Biochemist: What is the target, and where does the antibody sit on it?

Structural biologist: It is a LytTR family transcriptional regulator from Pedobacter sp., possibly just one domain. The site spans helices, strands and loops, mixing hydrophobic and charged side chains. All structures and binding effects here are computed, with nothing measured in an assay.

Biochemist: The target sequence is: MLFNKIYMNSIQLPGYANLTAIKLIVWLEGEANYTRVHYQDGTTTLVTKSLNHFEQYGHFVRVHRSIMVNSVYVHEFTSNKGRSGLLRLSTGTRVPVSRTHLPMVGSLFGVKQ

The starting antibody Fv is: VH: EVQLQQSGAELVKPGASVKLSCTASGFTFTNNFSHWVKQRPEQGLEWIGRIDLQDGRTKYDPKFQGKATITADTSSNSAYLQLSSLTSEDTAVYYCSRLGKTNYLAYWGQGTLVTVSA VL: DIQMTQSPSSLSASLGGKVTITCKASQDLLVMVAWYQHKPGKGPRLLIHYISELEPGIPSRFSGSGSGRDYSFSISNLEPEDIATYYCLQTLVLSTFGGGTKLEIK

Structure prediction before any mutation:
Amino acid sequence: MLFNKIYMNSIQLPGYANLTAIKLIVWLEGEANYTRVHYQDGTTTLVTKSLNHFEQYGHFVRVHRSIMVNSVYVHEFTSNKGRSGLLRLSTGTRVPVSRTHLPMVGSLFGVKQ
Amino acid sequence: EVQLQQSGAELVKPGASVKLSCTASGFTFTNNFSHWVKQRPEQGLEWIGRIDLQDGRTKYDPKFQGKATITADTSSNSAYLQLSSLTSEDTAVYYCSRLGKTNYLAYWGQGTLVTVSA
Amino acid sequence: DIQMTQSPSSLSASLGGKVTITCKASQDLLVMVAWYQHKPGKGPRLLIHYISELEPGIPSRFSGSGSGRDYSFSISNLEPEDIATYYCLQTLVLSTFGGGTKLEIK
């Protein structure tokens, strides 16, 4: 798959006039046709676009059918023998990694020691 | 205001050990890592390792395994770097550093000079 | 883990000129690249993080760019205070400095 990603410091969230600094966004949660944006301060906003809208931005990594994480917050990746995985974020949030996303997430965030 | 205060300069003999300290103040969250960096003029900056302040787990660059031991004391908000079996190659300035809320080294101590001399 | 190959190891340029330093990573770093200035007797100074975001107080003559595994850092309109060694740093998995680039101004 060819990855043509946008690497910008700020984005305009769907339905909002002002720019949002991407570094303030910790992770994204899919809720049907909406995305809940989880911020560094623990607050959220709901935007009227699905997770697919956010695939274009290089900061975000899809780790579950309903979850994307901002890579700048990923502290550690652990896996359960290829069945499941867990990302620990710097905010303390723990995010599941689905089996179908394990190969890519492990190749990106895995520690080889 | 976040501050990292490091212990003072050390003059030590080859073969000895030294333990450096780094005390943090002003952090509002605990899910962080304490990092250590070696600075020599001719070899540049080298990342030594980190300790997870939540559970005490450490990771090291392979070049420093067996040389460096990183520990932390949450009650004093301090991290430590112990260097063993010192040689002249260990003469350097050592920095502690911490992440901000994202994964970049945002906060730095003032550095501690370690001089290994017979 | 992740290797960071920084080039050149040293360079010389004229006042008012422009220099460009590169880092190549052994894997995709997404946005997890920062650039530091280091002068003798001082601690490292963060200039740029997330590829291209300037730290507060850093002049706009410093810039960064890149994607994937290839990253660049530039200084335009060189001033005498820019004499230093510059480092890229990856923070995607643990941390790795590039080998550094010593900048001299002739």
């Amino acid at each position: 798959m060819l990855f043509n990603k946008i690497y910008m410091n700020s984005i305009q969230l769907p339905g909002y006039a002002n720019l949002t600094a991407i570094k303030l966004i910790v992770w994204l949660e899919g809720e049907a046709n909406y995305t809940r944006v989880h911020y560094q301060d623990g607050t959220t906003t709901l935007v009227t676009k699905s997770l697919n809208h956010f695939e274009q931005y290089g900061h975000f990594v899809r780790v579950h059918r309903s979850i994307m994480v901002n890579s700048v917050y990923v502290h550690e990746f652990t896996s359960n023998k290829g069945r499941s995985g867990l990302l620990r974020l710097s905010t303390g949030t723990r995010v599941p990694v689905s089996r179908t996303h394990l190969p890519m997430v492990g190749s990106l965030f895995g520690v080889k020691q | 205001e976040v501050q990292l205060q490091q212990s003072g300069a050390e003059l030590v003999k080859p073969g000895a050990s030294v333990k450096l300290s780094c005390t943090a103040s002003g952090f509002t969250f605990t899910n962080n890592f304490s990092h250590w960096v070696k600075q020599r003029p001719e070899q540049g900056l080298e990342w030594i390792g980190r300790i997870d302040l939540q559970d005490g787990r450490t990771k090291y660059d392979p070049k420093f395994q067996g040389k460096a031991t990183i520990t932390a004391d949450t009650s004093s908000n301090s991290a430590y770097l112990q260097l063993s079996s010192l040689t002249s190659e260990d003469t350097a300035v050592y920095y502690c550093s911490r992440l901000g809320k994202t994964n970049y080294l945002a906060y730095w101590g003032q550095g501690t000079l370690v001089t290994v001399s017979a | 883990d992740i290797q960071m190959t920084q080039s050149p190891s040293s360079l010389s340029a004229s006042l008012g000129g422009k220099v460009t330093i590169t880092c190549k990573a052994s894997q995709d770093l997404l946005v997890m690249v920062a650039w530091y200035q280091h002068k003798p007797g001082k601690g490292p100074r963060l200039l740029i993080h997330y590829i291209s975001e300037l730290e507060p107080g850093i002049p706009s003559r410093f810039s960064g760019s890149g994607s994937g595994r290839d990253y660049s850092f530039s200084i335009s309109n060189l001033e005498p205070e820019d004499i230093a060694t510059y480092y890229c740093l990856q923070t995607l998995v643990l941390s790795t400095f590039g080998g550094g680039t010593k900048l001299e101004i002739k």

Numbering is sequential along each chain. HC and LC mark the antibody's heavy and light chains, and unmarked residues are the target's. What comes of HC lysine 101 to proline, HC alanine 106 to threonine and LC valine 93 to isoleucine?

Structural biologist: Computed binding goes down sharply against the parent, meaning the best design so far. In the parent, HC Lys101 touches Gln40 and hydrogen-bonds through its backbone to Ser90, LC Val93 rests on Phe109 and Val111, and HC Ala106 has no stable contact. The variant cannot be placed reliably, so its contacts are unknown.

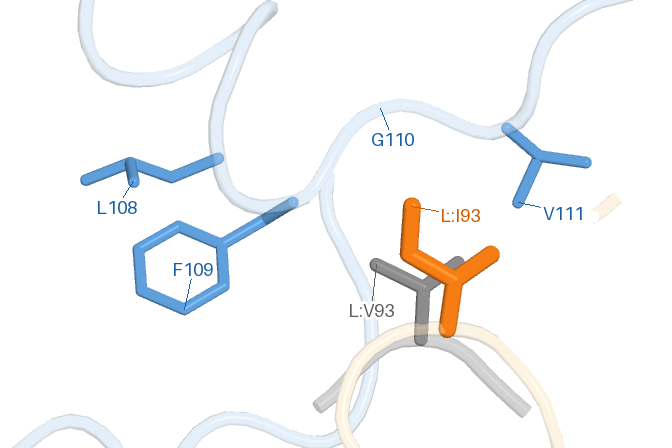
LC valine 93 to isoleucine near Phe109 and Val111, with the old side chain gray, the new one orange and target residues blue. Only one of the repeated predictions is pictured each time, with dashes for its possible hydrogen bonds; the text follows the consensus of the predictions, so the two can differ.

Biochemist: What about HC threonine 102 to phenylalanine, LC tyrosine 50 to aspartate and LC leucine 92 to lysine?

Structural biologist: That is predicted to be strongly deleterious. HC Thr102 and LC Tyr50 both contact Val72, while LC Leu92 covers Leu108 and Phe109. No dependable arrangement emerges, perhaps because charges suit these nonpolar surfaces poorly.

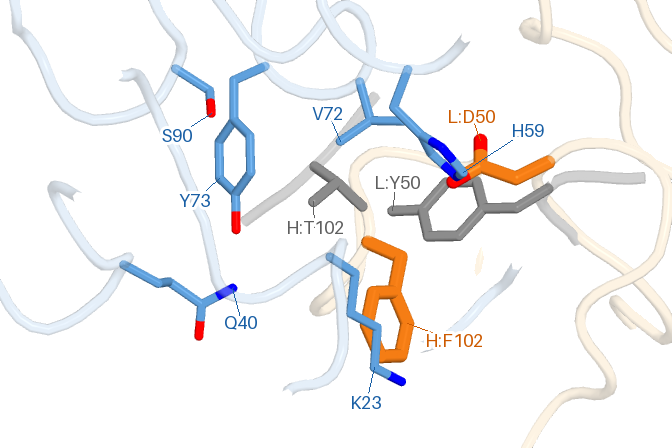
HC threonine 102 to phenylalanine and LC tyrosine 50 to aspartate, overlaid on the parent's pose near Lys23, Val72 and Tyr73.

Biochemist: And HC phenylalanine 33 to valine, HC arginine 50 to glutamine and HC arginine 57 to histidine?

Structural biologist: Computed binding falls steeply. HC Phe33 lies against His75, which HC Arg50 only grazes, and HC Arg57 forms a salt bridge with Glu76. Shorter side chains may not reach these partners, though the variant's placement is uncertain.

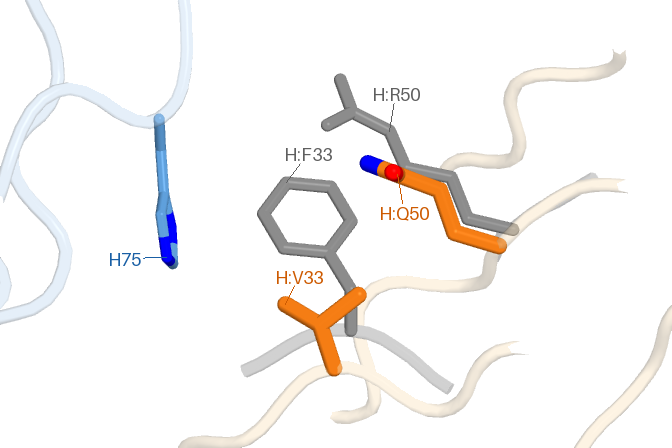
HC phenylalanine 33 to valine and HC arginine 50 to glutamine, overlaid on the parent's pose beside His75.

Biochemist: How about HC phenylalanine 33 to leucine, LC tyrosine 50 to tryptophan and LC glutamate 53 to aspartate?

Structural biologist: The prediction is strongly deleterious, with no trustworthy complex. The old residues meet His75, Val72 and Lys23, with LC Glu53 pairing with that lysine. Each replacement keeps its broad chemical class, so shape and reach may matter.

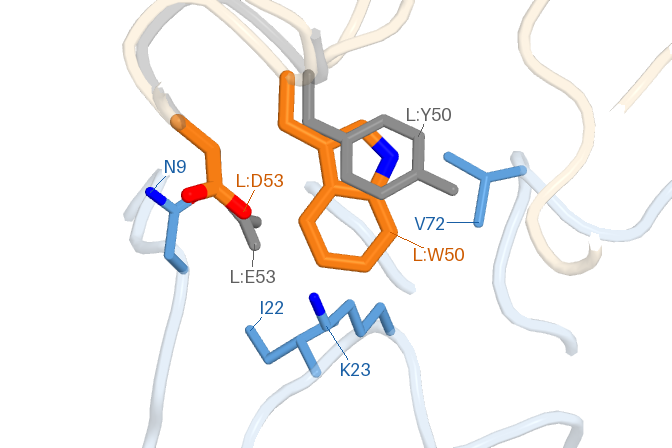
LC tyrosine 50 to tryptophan and LC glutamate 53 to aspartate near Asn9, Lys23 and Val72.

Biochemist: What of HC asparagine 31 to tyrosine, HC threonine 102 to tyrosine and LC leucine 94 to threonine?

Structural biologist: Computed binding goes far down. HC Asn31 hydrogen-bonds to the Ser90 backbone, HC Thr102 sits against Val72 and Tyr73, and LC Leu94 meets Val111. The new geometry is unresolved, but a ring at HC 102 might crowd the site.

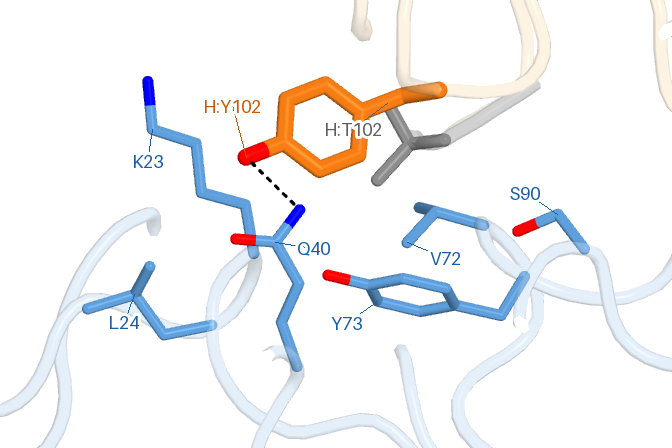
HC threonine 102 to tyrosine near Gln40, Val72 and Tyr73.

Biochemist: And LC valine 93 to isoleucine with LC leucine 94 to serine?

Structural biologist: The pair is predicted to be highly deleterious. The original residues together cover Phe109 and Val111. Serine offers less hydrophobic surface, a possible cause, but there is no reliable structure to check.

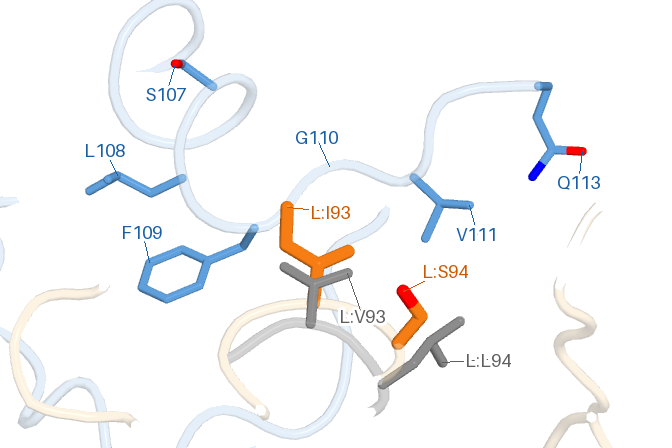
LC valine 93 to isoleucine and LC leucine 94 to serine near Phe109 and Val111.

Biochemist: What follows from HC asparagine 103 to methionine and LC leucine 30 to asparagine?

Structural biologist: A large drop in computed binding, with no clear placement. HC Asn103 hydrogen-bonds to the backbones of Val72 and Val74, the latter through an amide that methionine lacks. LC Leu30 makes a nonpolar contact with Leu108, which asparagine probably suits less.

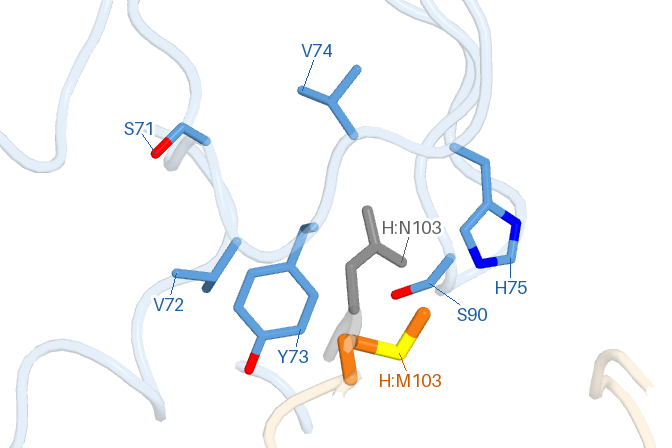
HC asparagine 103 to methionine, overlaid on the parent's pose near Val72, Val74 and His75.

Biochemist: And HC phenylalanine 33 to glycine, LC leucine 30 to aspartate and LC glutamate 53 to asparagine?

Structural biologist: They are predicted to be severely deleterious, so the starting design remains the parent. They remove the ring on His75, put a charge where leucine meets Leu108 and neutralize the partner of Lys23. Any could contribute, and the new contacts are uncertain.

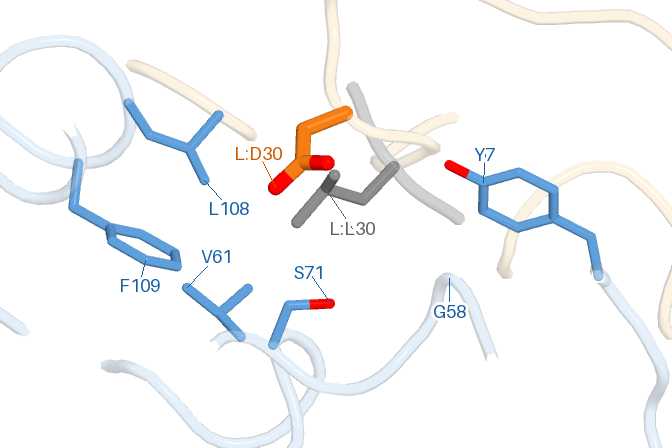
LC leucine 30 to aspartate, overlaid on the parent's pose near Tyr7, Val61 and Leu108.

Biochemist: What about HC lysine 101 to proline, HC threonine 102 to valine and LC methionine 32 to asparagine?

Structural biologist: Computed binding goes up, and all three carry forward in the new parent. HC Pro101 keeps the Gln40 contact but loses the Ser90 bond here. HC Val102 stays on Val72 and Tyr73, with a methyl replacing threonine's hydroxyl. LC Asn32 still touches Val72 and adds a hydrogen bond to Ser71. HC Asn103 also gains a bond to the Val72 backbone, and LC Tyr50 reaches His59. Better nonpolar matching and new hydrogen bonds plausibly help, but no replacement is isolated.

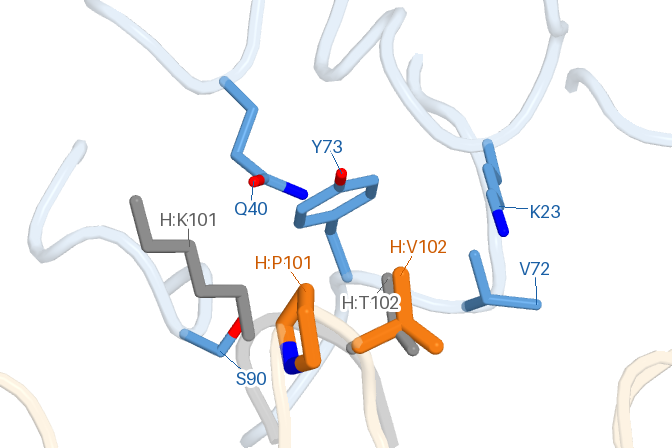
HC threonine 102 to valine and HC lysine 101 to proline near Gln40, Val72 and Tyr73.

Biochemist: On that parent, what do HC phenylalanine 29 to serine and HC arginine 57 to lysine do?

Structural biologist: They are predicted to be neutral and are not kept. HC 29 has no lasting contact either way. HC Lys57 loses the Glu76 salt bridge and stays near the like-charged Arg88, while HC Arg50 gains a hydrogen bond to His75, perhaps compensating.

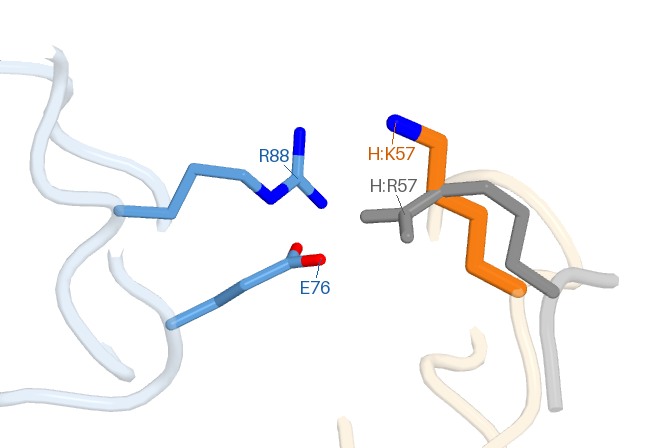
HC arginine 57 to lysine near Glu76 and Arg88.

Biochemist: And HC glycine 56 to arginine with LC valine 93 to isoleucine?

Structural biologist: Computed binding goes down. Neither residue at HC 56 steadily engages the target. LC Ile93 keeps Phe109 but loses Val111, suggesting that the larger side chain fits differently.

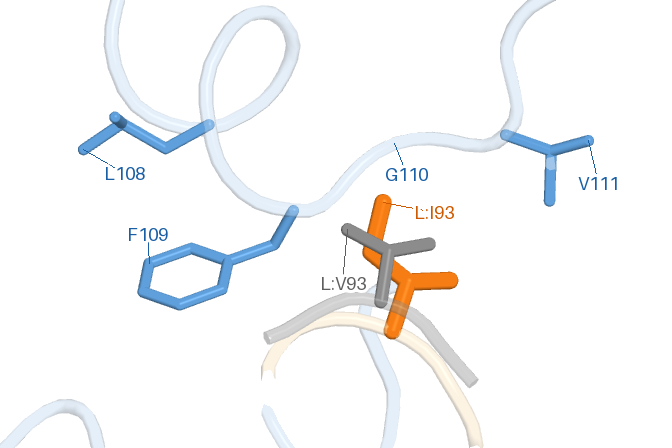
LC valine 93 to isoleucine near Phe109 and Val111.

Biochemist: What if LC valine 93 to isoleucine comes with HC phenylalanine 29 to serine?

Structural biologist: That is also predicted to be deleterious. HC Ser29 remains disengaged, and LC Ile93 trades Val111 for Leu108, while LC Gln27 and LC Leu92 lose their Leu108 contacts. Isoleucine may disturb its neighbors, though it never appears alone.

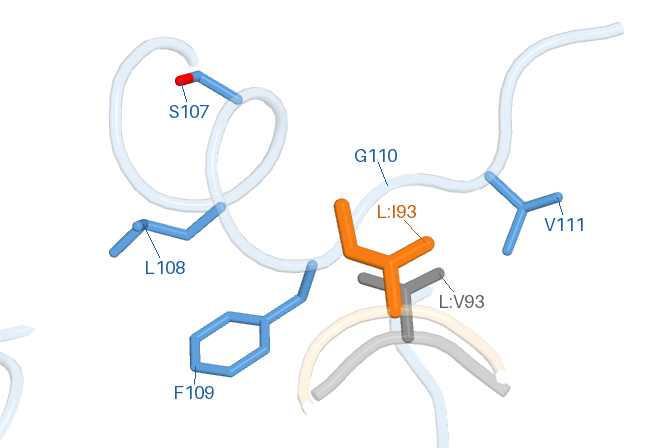
LC valine 93 to isoleucine near Leu108, Phe109 and Val111.

Biochemist: How do HC asparagine 31 to aspartate, HC leucine 99 to arginine and LC tyrosine 50 to arginine fare?

Structural biologist: Computed binding drops sharply, leaving no convincing complex. In this parent, HC Asn31 bonds to the Thr91 backbone, HC Leu99 touches His75, and LC Tyr50 lies among Asn9, Lys23, His59 and Val72. Repulsion between LC Arg50 and Lys23 is one possible cause.

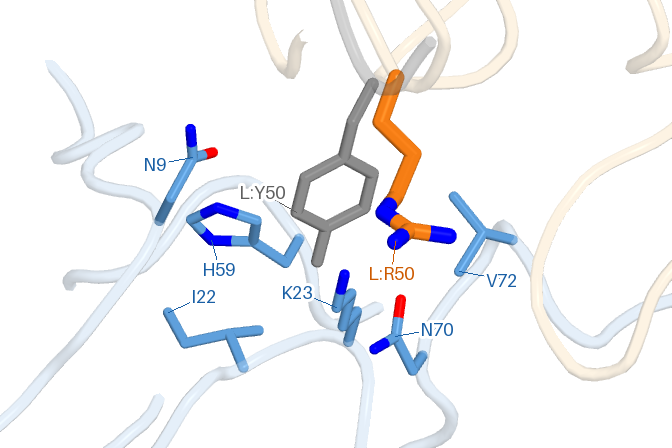
LC tyrosine 50 to arginine, overlaid on the parent's pose near Asn9, Lys23, His59 and Val72.

Biochemist: And LC leucine 30 to lysine, LC leucine 92 to threonine and LC valine 93 to methionine?

Structural biologist: The set is predicted to be strongly deleterious. LC Lys30 meets Leu108, which the leucine only brushes in this parent, but LC Thr92 loses Leu108 and Phe109, and LC Met93 keeps only Val111. The antibody shifts, losing hydrogen bonds to the Val72 and Leu108 backbones. New salt bridges to Glu76 and Arg94 apparently cannot offset this and the loss of packing on Phe109.

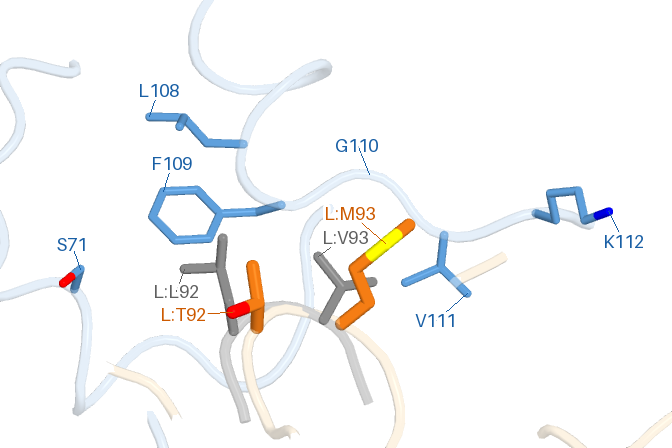
LC valine 93 to methionine and LC leucine 92 to threonine near Leu108, Phe109 and Val111.

Biochemist: What about HC leucine 99 to serine and LC glutamine 27 to asparagine?

Structural biologist: The pair is predicted to be beneficial, and both join the parent. HC Ser99 gives up His75, and the shorter LC Asn27 bonds to the Ser107 backbone instead of Leu108 and Lys112. HC Arg50 settles against His75, HC Phe33 against Ser90 and HC Arg57 against Arg88, while losses include the salt bridge from HC Asp52 to Arg88. Serine may give its neighbors room, but these mixed changes do not clearly explain the gain.

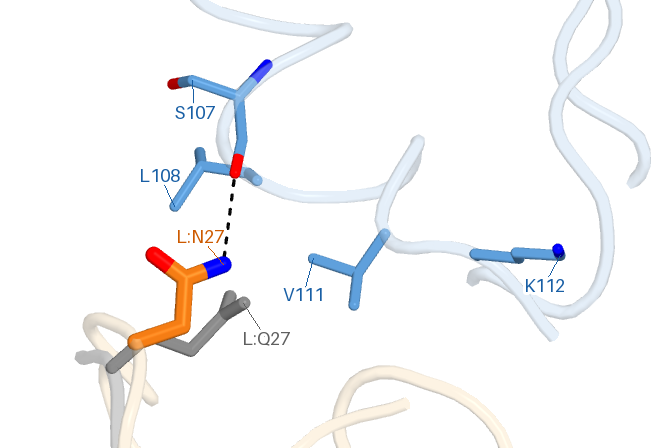
LC glutamine 27 to asparagine near Ser107, Leu108 and Lys112.

Biochemist: And HC phenylalanine 33 to tyrosine, HC arginine 50 to lysine and LC valine 31 to leucine?

Structural biologist: Computed binding goes down a long way. HC Tyr33 adds a bond to the Ser90 backbone, HC Lys50 bonds to His75 but no longer to its backbone, and LC Leu31 retains Tyr7 and His59. That explains little, though HC Asn103 loses its packing against Val72 and a bond to His75, which may matter more.

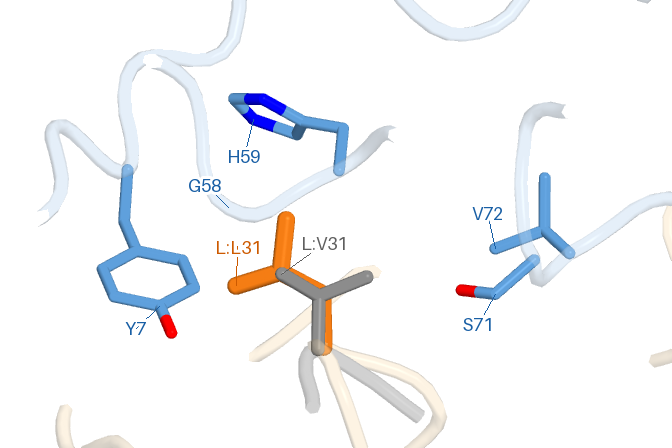
LC valine 31 to leucine near Tyr7 and His59.

Biochemist: Which design is best overall?

Structural biologist: The one combining HC Ser99, HC Pro101, HC Val102, LC Asn27 and LC Asn32. Its predicted binding is far better than the starting design's, and its interface is modelled with confidence. Its sequence is: VH: EVQLQQSGAELVKPGASVKLSCTASGFTFTNNFSHWVKQRPEQGLEWIGRIDLQDGRTKYDPKFQGKATITADTSSNSAYLQLSSLTSEDTAVYYCSRSGPVNYLAYWGQGTLVTVSA VL: DIQMTQSPSSLSASLGGKVTITCKASNDLLVNVAWYQHKPGKGPRLLIHYISELEPGIPSRFSGSGSGRDYSFSISNLEPEDIATYYCLQTLVLSTFGGGTKLEIK

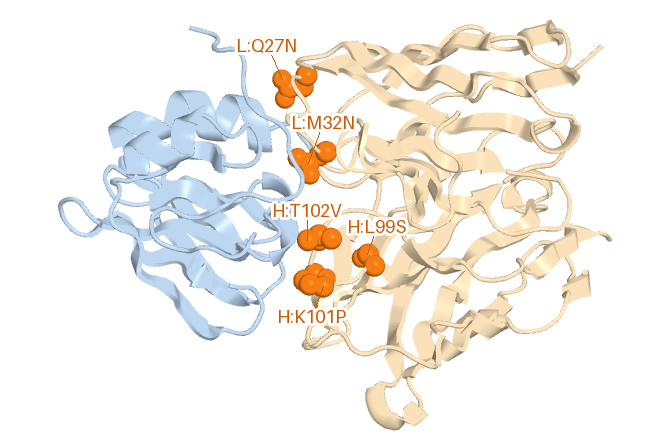
The whole final complex, with the target pale blue, the antibody pale orange and side chains that differ from the start as orange spheres.

Biochemist: So what does this target want from a binder?

Structural biologist: The predictions favor compact nonpolar residues at HC 101 and 102, against Gln40, Val72 and Tyr73. They favor asparagines for hydrogen bonding: HC 103 to the Val72 and Val74 backbones, LC 32 to Ser71 and LC 27 to the Ser107 backbone. HC Phe33 and HC Arg50 cover His75, with a small residue at HC 99, while HC Arg57 and HC Asp55 pair with Glu76 and Arg88. LC Tyr50 lies on Lys23 and Val72, and aliphatic residues at LC 30, 92 and 93 cover Leu108 and Phe109.

The predictions disfavor variants with polar or charged residues on that hydrophobic patch, a charge at LC 50, an aromatic ring at HC 102, or isoleucine or methionine at LC 93. Since every variant combines replacements, each single-position preference remains an inference.